# Designing a minibinder for an XRE family regulator with a cupin sensor

This site posed a problem of mixed chemistry: one small protein had to cover hydrophobic helices, pair with a strand beside an acidic loop, and fit a region of aromatic and charged side chains. The target was a bacterial XRE family transcriptional regulator with a cupin sensor.

Target sequence: MEKDFGVEVRRLRQERQLTLEELAQLSGVSRAALSKIERGERNPSLHYALQIAEALGRPLSELVGYRPTTSTVVRGDQVSRMVDEDTGTVREALLEPVPGTEIIRYTLPPGGAPAAFRPHPPGTQESFVVLSGTLRVTSGETTVDLRAGDAAVLPADRTHRFDNPGATETVMLLVVLRPRT

Starting binder, 92 residues: LREAVRDFEDALSEVMGGRQLREVKRDLFDTPEVEAYASGTSPRPRYRVVNPRGEFSLAAEIRELARRLRRAKRLADFLRVIRELRNVLYFG

Predicted complex (target, then binder):
Amino acid sequence: MEKDFGVEVRRLRQERQLTLEELAQLSGVSRAALSKIERGERNPSLHYALQIAEALGRPLSELVGYRPTTSTVVRGDQVSRMVDEDTGTVREALLEPVPGTEIIRYTLPPGGAPAAFRPHPPGTQESFVVLSGTLRVTSGETTVDLRAGDAAVLPADRTHRFDNPGATETVMLLVVLRPRT
Amino acid sequence: LREAVRDFEDALSEVMGGRQLREVKRDLFDTPEVEAYASGTSPRPRYRVVNPRGEFSLAAEIRELARRLRRAKRLADFLRVIRELRNVLYFG
């Protein structure tokens, strides 16, 4: 994530044709600190990040996308589990490797059927990778049935849902891919 | 739940202002999920958040995230809080 911030700072600085010294003067952040931040060699303070975003005339969200700092490992027992008490469905947000891409683990008990999801922004796609059990996925008027080892991609910019029609627990990965911009 | 979201918004206002505050609020809270909370018109599944700290309601988790936001000193700490908030608020 810090690497992503520094890359965007350099890009926007260069787009505005600013030198590091000029951005330093506008932001109040030293040239040396900016150089290290742009190269990903320094974790900026929140205060410095806000000053840099303000100097570039851009919201902080454009520089980072509000995605977590990347890590090399996410430990499964440290991931928060969102447990739907009505259906028993468990959602675990594992990774957000780049802005617009999420990797989520779902566990569905037999017969588990979370409520349909509202359309995501235009162009959003979701990939389903079934690790165990069975999964039925509906996107708009299309329905597919998946078994362990199967994968599918369907549009998610329309009403969509999934459920476990089987007699055993289902574990699957959901990969959300949102268009950039 | 509304009180917890307001607490988080207050925490945001303590750490940023102006354009930056407006944009962050829009990105986090101008969503169908939060709109459904605010309106009370959409059925929302009851969720429980389970992690090594224990089991929490959505409101309790959001209030804890607000406390962490107030303590965040680095950009990375801030972004982690924001990501965790989105995970709590996002339902598909």

Every structure and outcome here was computed, and none was measured in a laboratory. Each variant was made from the baseline, meaning the best design up to that point.

## 1. Positions 20, 23 and 46

The first variant changed glutamine 20 to phenylalanine, glutamate 23 to tyrosine and arginine 46 to tyrosine. Gln20 had hydrogen-bonded to target Glu54 and the backbone of Arg58 and Leu60, Glu23 had rested on target Pro59, and Arg46 had formed salt bridges with target Glu85 and Asp86.

The predicted loss was large. No reliable pose emerged, so blaming the removal of polar partners remained a guess.

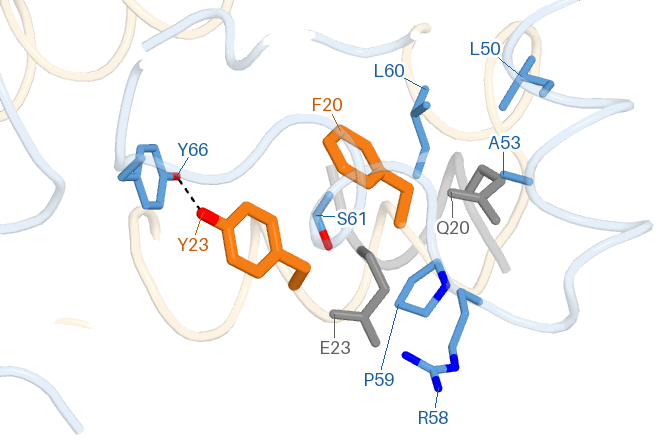
Glutamine 20 to phenylalanine and glutamate 23 to tyrosine near target Leu50 and Pro59, with old side chains gray, new ones orange and target residues blue. The close-ups each come from a single predicted structure, whose polar contacts are dashed; the text goes by what most predictions agree on, which may be fewer bonds.

## 2. Positions 24 and 92

The mutations were valine 24 to arginine and glycine 92 to serine. Val24 had no regular partner, while the Gly92 backbone had bonded to target His120.

The prediction was essentially unchanged, and the baseline stayed. Arg24 only grazed target Ser61, and the Ser92 backbone bonded to target Tyr106, apparently an even exchange.

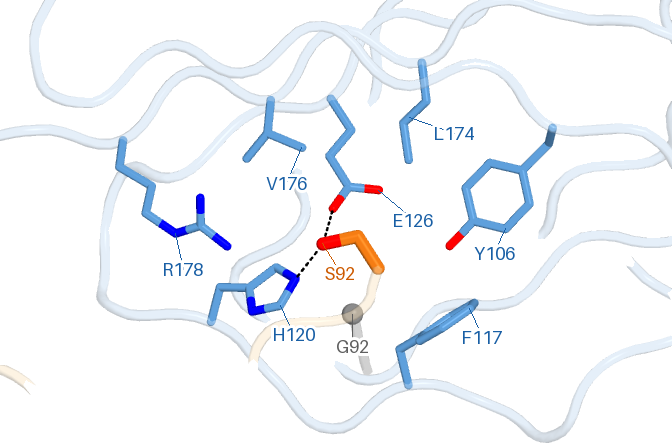
Glycine 92 to serine near target Tyr106, Phe117 and His120.

## 3. Positions 24 and 48

Valine 24 to isoleucine accompanied arginine 48 to tyrosine. Arg48 had paired its backbone with target Val83 and its charge with target Glu85.

The predicted effect was neutral. Ile24 found no partner, while Tyr48 kept the backbone pairing and packing, suggesting that this salt bridge was dispensable.

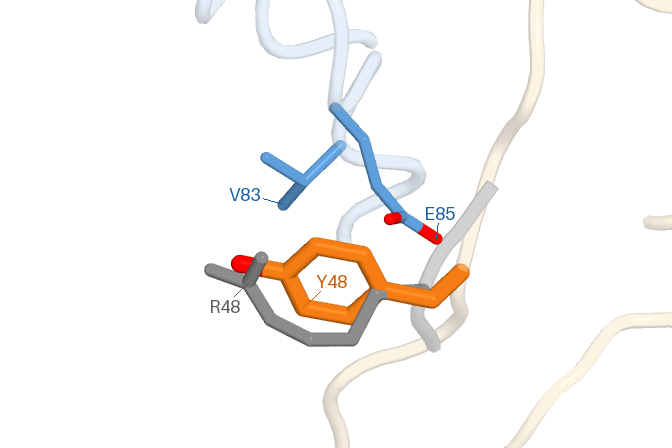
Arginine 48 to tyrosine beside target Val83 and Glu85.

## 4. Positions 47 and 90

This variant changed tyrosine 47 to phenylalanine and tyrosine 90 to serine. Tyr47 had lain along target Met82, Val83 and Asp84, and Tyr90 against target Arg91.

By the score it was about level with the baseline, which stayed. Phe47 still covered target Met82 and Asp84, and the Ser90 backbone bonded to target Arg91. Neither tyrosine seemed essential.

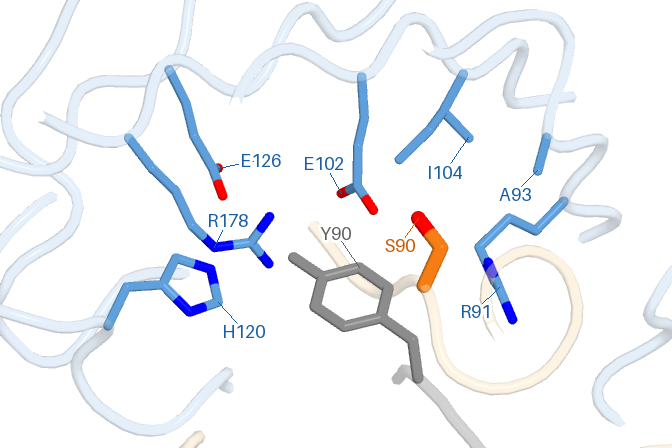
Tyrosine 90 to serine near target Arg91, Ala93 and Glu102.

## 5. Positions 50, 74 and 90

Valine 50 to isoleucine, arginine 74 to glutamate and tyrosine 90 to arginine came together. Val50 had paired with the backbone of target Arg81, Arg74 had bonded to that of target Asn43, and Tyr90 had leaned on target Arg91.

The modelled interaction got stronger, and all three mutations entered the baseline. Ile50 added packing against target Arg81 and Val83, Glu74 made only glancing contacts, and the Arg90 backbone bonded to target Arg91, although its charge lay near target Arg178. Binder Val88 and Phe91 also gained packing. Fuller nonpolar contact may have helped, but no mutation was isolated.

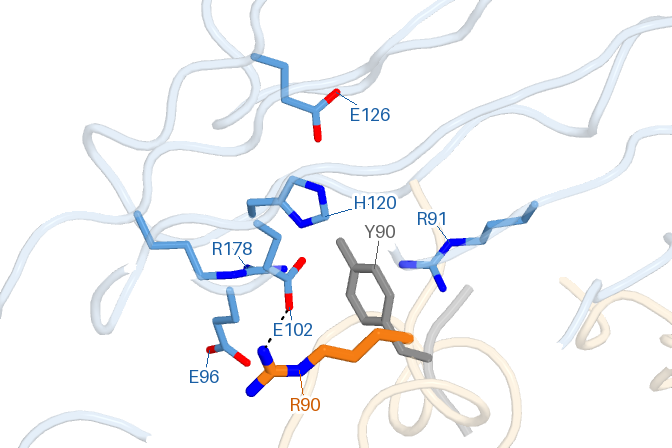
Tyrosine 90 to arginine near target Arg91, Glu102 and Arg178.

## 6. Positions 47 and 92

Next came tyrosine 47 to glutamine and glycine 92 to glutamine. Tyr47 had covered target Met82 through Asp84, and the Gly92 backbone had bonded to target Tyr106, His120 and His160.

Neither gain nor loss was predicted, so the baseline held. Gln92 reached target Phe117, His120 and His160, while Gln47 merely skimmed the strand. The changes may have offset each other.

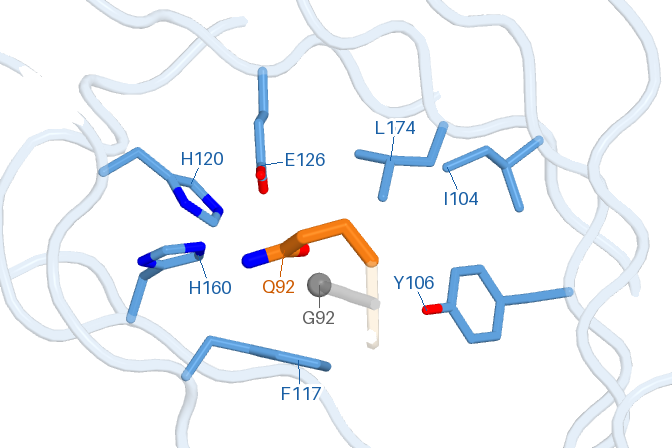
Glycine 92 to glutamine among target Phe117, His120 and His160.

## 7. Positions 44 and 47

Arginine 44 to phenylalanine was combined with tyrosine 47 to glutamine. Arg44, in a loop, had lacked a steady partner, and Tyr47 had lain along target Met82 through Asp84.

The predicted gain was large, and both mutations were carried forward. Phe44 nestled among target Asp84, Thr89, Tyr106, Pro114 and Phe117, and Gln47 hydrogen-bonded to target Arg91. Binder Pro32 and Glu35 gained contacts along target Arg118 through His120. Sheltering a ring among other rings was a plausible cause, though Gln47 may have contributed.

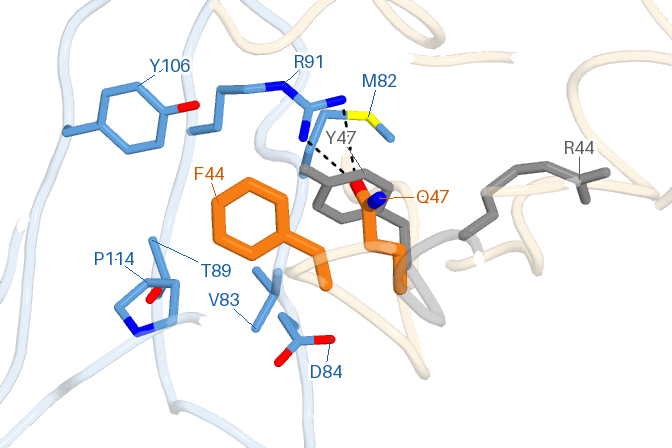
Tyrosine 47 to glutamine and arginine 44 to phenylalanine near target Asp84, Arg91 and Tyr106.

## 8. Positions 37 and 46

The variant changed tyrosine 37 to phenylalanine and arginine 46 to phenylalanine. Tyr37 had brushed target Arg91, while Arg46 had held the acidic loop through salt bridges and backbone bonds.

It was far inferior by the score. Phe37 made no lasting contact, and Phe46 moved onto target Met82, Val83 and their neighbours. Binder Gln47 now paired with target Val83, suggesting that the strand had slipped without its charged anchor.

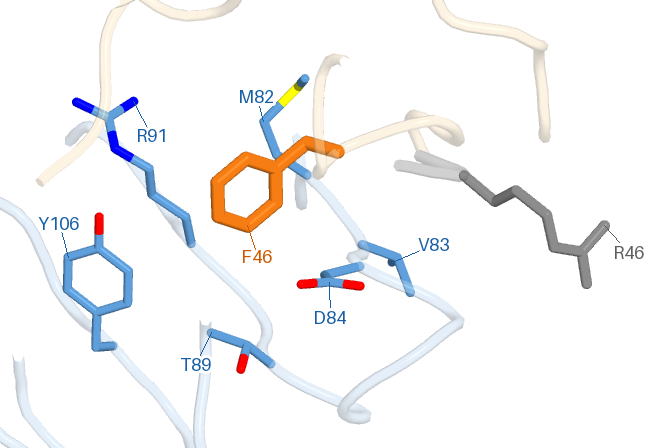
Arginine 46 to phenylalanine near target Met82, Val83 and Arg91, with the old binder laid onto the new pose.

## 9. Positions 46 and 91

Arginine 46 to tyrosine was paired with phenylalanine 91 to leucine. Arg46 had engaged target Glu85 and Asp86, and binder Phe91 had touched target Arg91, Tyr106 and Phe117.

The modelled interaction got much weaker. Leu91 retained only target Phe117, Tyr46 settled against the target strand, and binder Gln47 again paired with target Val83. A hydroxyl on the ring apparently could not replace the charge, although Leu91 may have shared the blame.

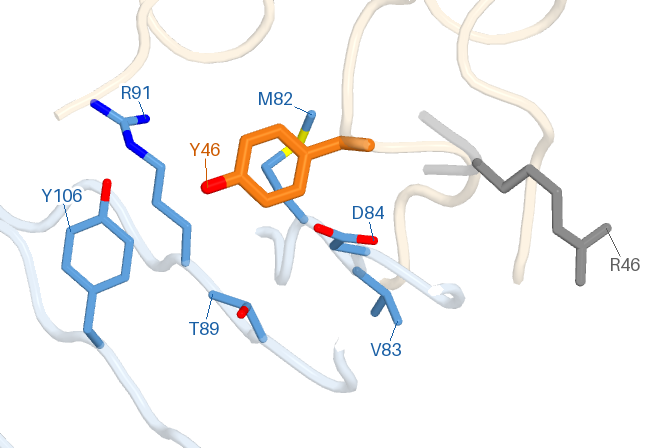
Arginine 46 to tyrosine near target Met82, Asp84 and Arg91, with the old binder laid onto the new pose.

## 10. Positions 19 and 78

Two helix mutations followed, arginine 19 to phenylalanine and phenylalanine 78 to tyrosine. Arg19 had bonded to the backbone of target Gly57, and Phe78 had rested against target Leu46.

The prediction hardly moved, and neither was kept. Phe19 lay against target Arg58 and Pro59, and Tyr78 against target Leu46 and Leu60. Packing perhaps compensated for the lost bond.

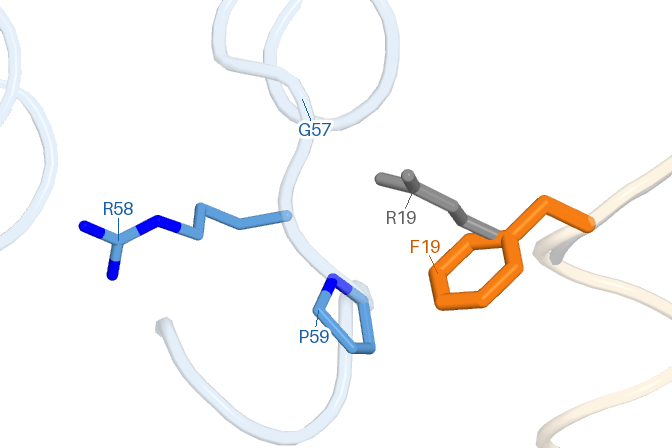
Arginine 19 to phenylalanine beside target Gly57, Arg58 and Pro59.

## 11. Positions 15, 43 and 50

This variant combined valine 15 to isoleucine, proline 43 to tryptophan and isoleucine 50 to glutamine. Val15 had touched target Leu46, Pro43 had fitted against target Pro114, Ala115 and Phe117, and Ile50 had engaged target Arg81 and Val83.

The predicted effect was strongly negative. Ile15 and Gln50 kept their partners, but Trp43 scarcely reached target Ala115, and binder Pro32 and Glu35 lost packing. Removing the compact, rigid proline was the likeliest cause, though not an isolated one.

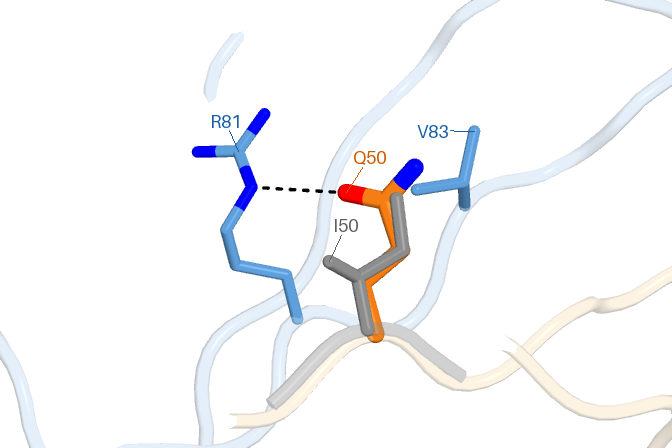
Isoleucine 50 to glutamine beside target Arg81 and Val83.

## 12. Positions 44, 45 and 73

The mutations were phenylalanine 44 to arginine, proline 45 to arginine and lysine 73 to arginine. Phe44 had sat by target Tyr106 and Phe117, Pro45 had touched target Asp86, and Lys73 had paired with the backbone of target Leu46.

A predicted loss followed. Arg73 preserved the backbone bond, Arg45 had no steady partner, and Arg44 bonded to the backbone of target Ala115 and Ala116 while leaving target Thr89 and Tyr106. Those polar bonds probably did not repay the lost packing.

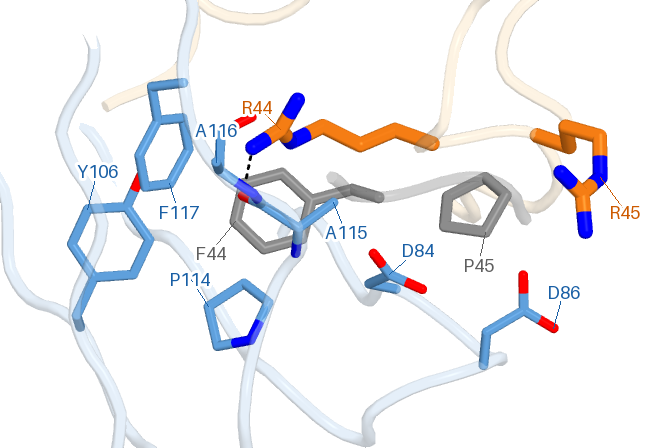
Phenylalanine 44 to arginine and proline 45 to arginine near target Asp86, Tyr106 and Phe117.

## 13. Positions 36, 46 and 91

Alanine 36 to phenylalanine joined arginine 46 to valine and phenylalanine 91 to asparagine. Ala36 had grazed target Arg118, Arg46 had gripped the acidic loop, and binder Phe91 had lain against target Arg91 and Phe117.

By the score, the variant was far inferior. Phe36 added little, Val46 touched only target Met82, and Asn91 only target Phe117. The strand pairing shifted again, now with a small residue at position 46, which pointed to the missing arginine more than to aromatic bulk.

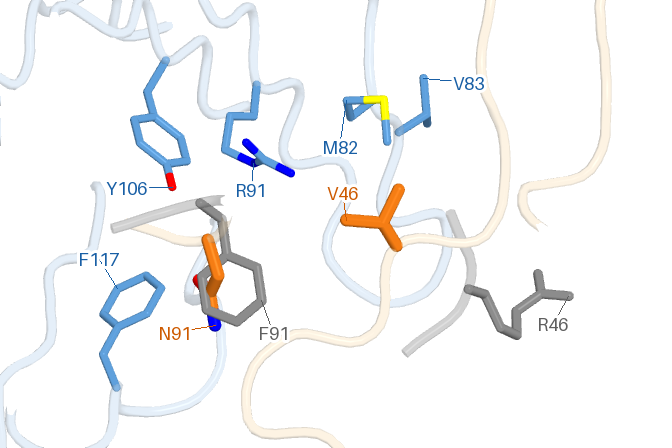
Arginine 46 to valine and phenylalanine 91 to asparagine near target Met82 and Phe117, with the old binder laid onto the new pose.

## 14. Positions 20, 74 and 92

This variant changed glutamine 20 to arginine, glutamate 74 to glycine and glycine 92 to alanine. Gln20 had fitted against target Leu50 and Pro59 while bonding to the nearby backbone. Glu74 had bonded to target Asn43, and Gly92 to target His120 and His160.

The modelled interaction became far weaker. Arg20 moved against target Glu54, giving up the earlier packing and the bond to target Leu60. Gly74 lost its bond, and Ala92 met target Leu174 but released His160. With hydrogen bonds lost at every mutated site, the cost may have been shared.

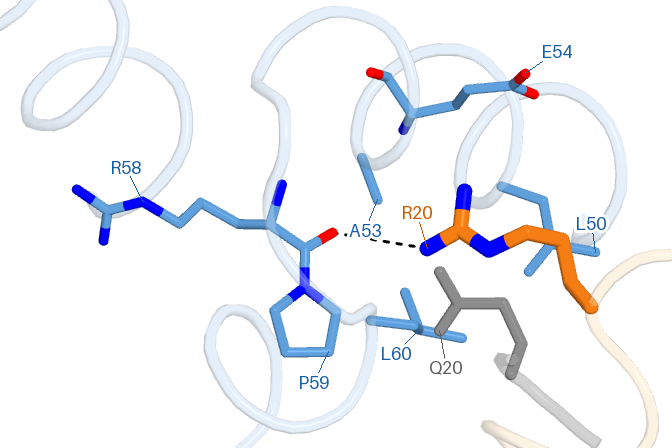
Glutamine 20 to arginine near target Leu50, Glu54 and Leu60.

## 15. Positions 43, 44 and 50

Proline 43 to alanine, phenylalanine 44 to serine and isoleucine 50 to aspartate were tried together. Pro43 and Phe44 had both contacted target Pro114 and Phe117, and Ile50 had covered target Val83.

The result was a large predicted loss. The binder shifted, Ala43 and Ser44 ended up by target Arg118, and Asp50 disengaged. Stripping hydrophobic side chains from separate patches probably left too little to hold the pose.

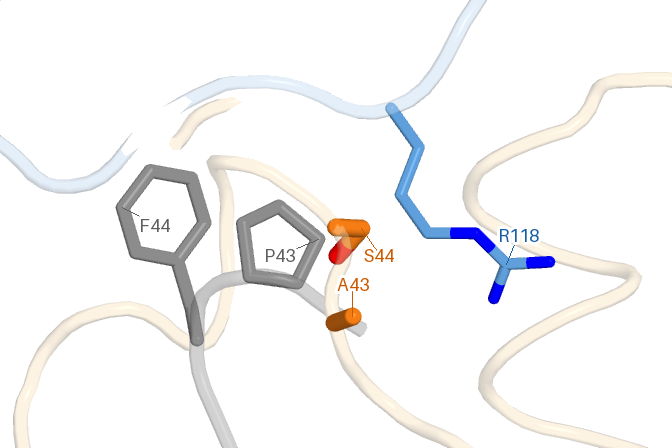
Phenylalanine 44 to serine and proline 43 to alanine near target Arg118, with the old binder laid onto the new pose.

## 16. Positions 43 and 92

Proline 43 to phenylalanine came with glycine 92 to threonine. Pro43 had rested on target Pro114, Ala115 and Phe117, and Gly92 had bonded to target His120 and His160.

The predicted effect was sharply negative. Neither new residue held on to the target. As with tryptophan, a large ring seemed a poor substitute for proline, and branched threonine may have been awkward at the chain end.

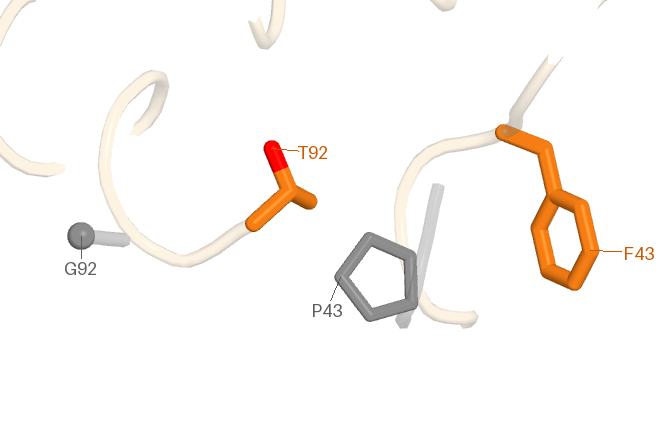
Glycine 92 to threonine and proline 43 to phenylalanine, with the old binder laid onto the new pose and no target residue close enough to draw.

## 17. Positions 88 and 90

The mutations were valine 88 to tryptophan and arginine 90 to methionine. Val88 had touched target Met82, and Arg90 had formed a salt bridge with target Glu102 while lying near target Arg178.

The variant was inferior by the score. Trp88 extended to target Ser80, and Met90 still touched target Glu102 but could not pair with its charge. The salt bridge may have outweighed the nearby repulsion, though binder Asn51 also lost its bond to target Ser80.

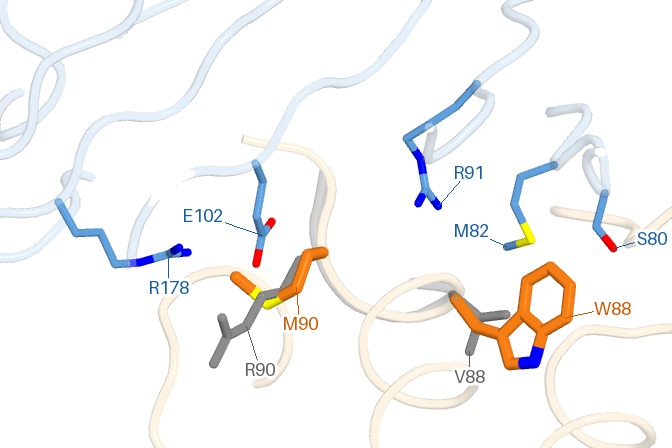
Arginine 90 to methionine and valine 88 to tryptophan near target Ser80, Met82 and Glu102.

## 18. Positions 74 and 76

Glutamate 74 to phenylalanine accompanied alanine 76 to valine. Glu74 had hydrogen-bonded to target Asn43, while Ala76 had no regular contact.

The modelled interaction stayed about as strong, and the baseline was retained. Phe74 leaned on target Asn43, and Val76 brushed target Met1 and Asn43, suggesting a tolerant edge of the interface.

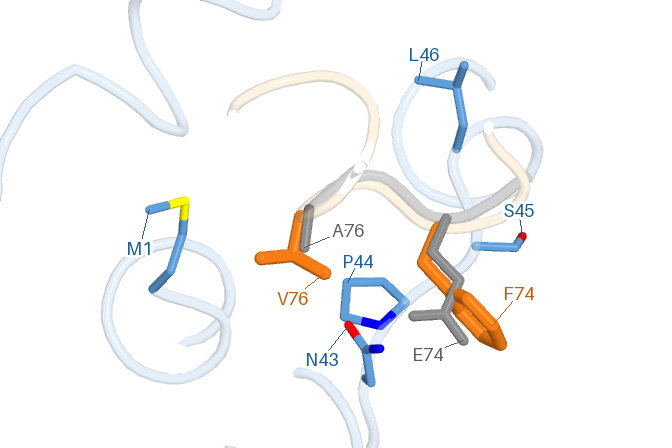
Glutamate 74 to phenylalanine and alanine 76 to valine near target Met1 and Asn43.

## The final design and what the target wants

Variant 7 was the best overall, far superior to the start by the score and with a confidently predicted interface. It carried arginine 44 to phenylalanine, tyrosine 47 to glutamine, valine 50 to isoleucine, arginine 74 to glutamate and tyrosine 90 to arginine.

Final sequence: LREAVRDFEDALSEVMGGRQLREVKRDLFDTPEVEAYASGTSPFPRQRVINPRGEFSLAAEIRELARRLRRAKELADFLRVIRELRNVLRFG

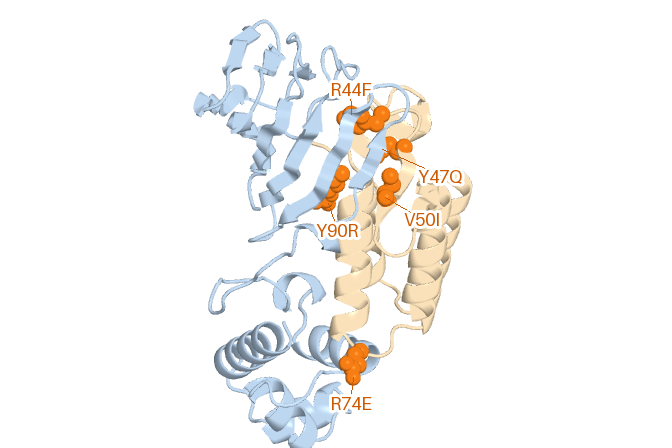
The whole final complex, with the target pale blue, the binder pale orange and side chains that differ from the start as orange spheres.

The predictions favored a binder loop with proline at 43, phenylalanine at 44 against target Tyr106 and Phe117, and arginine at 46 facing target Glu85 and Asp86. Beyond it, they favored a paired strand with Gln47 and hydrophobic Ile50. At the tail, they favored Arg90 beside target Glu102, aromatic Phe91, and a last residue able to bond to the target histidines, as glycine and glutamine both did.

On the target helices, the favored design used binder Gln20 for backbone hydrogen bonds and Val15, Met16, Leu75, Phe78 and Leu79 for hydrophobic cover, though several of these were never varied. Binder positions 19, 24, 48, 76 and 78 tolerated the substitutions tried.

The predictions disfavored every variant that replaced Gln20, Pro43, Phe44, Arg46 or Phe91, although the mutations always came in groups and individual roles remained inferences. Above all, they argued against trading the salt bridges at position 46 for nonpolar contact, or the proline at 43 for a bulky ring.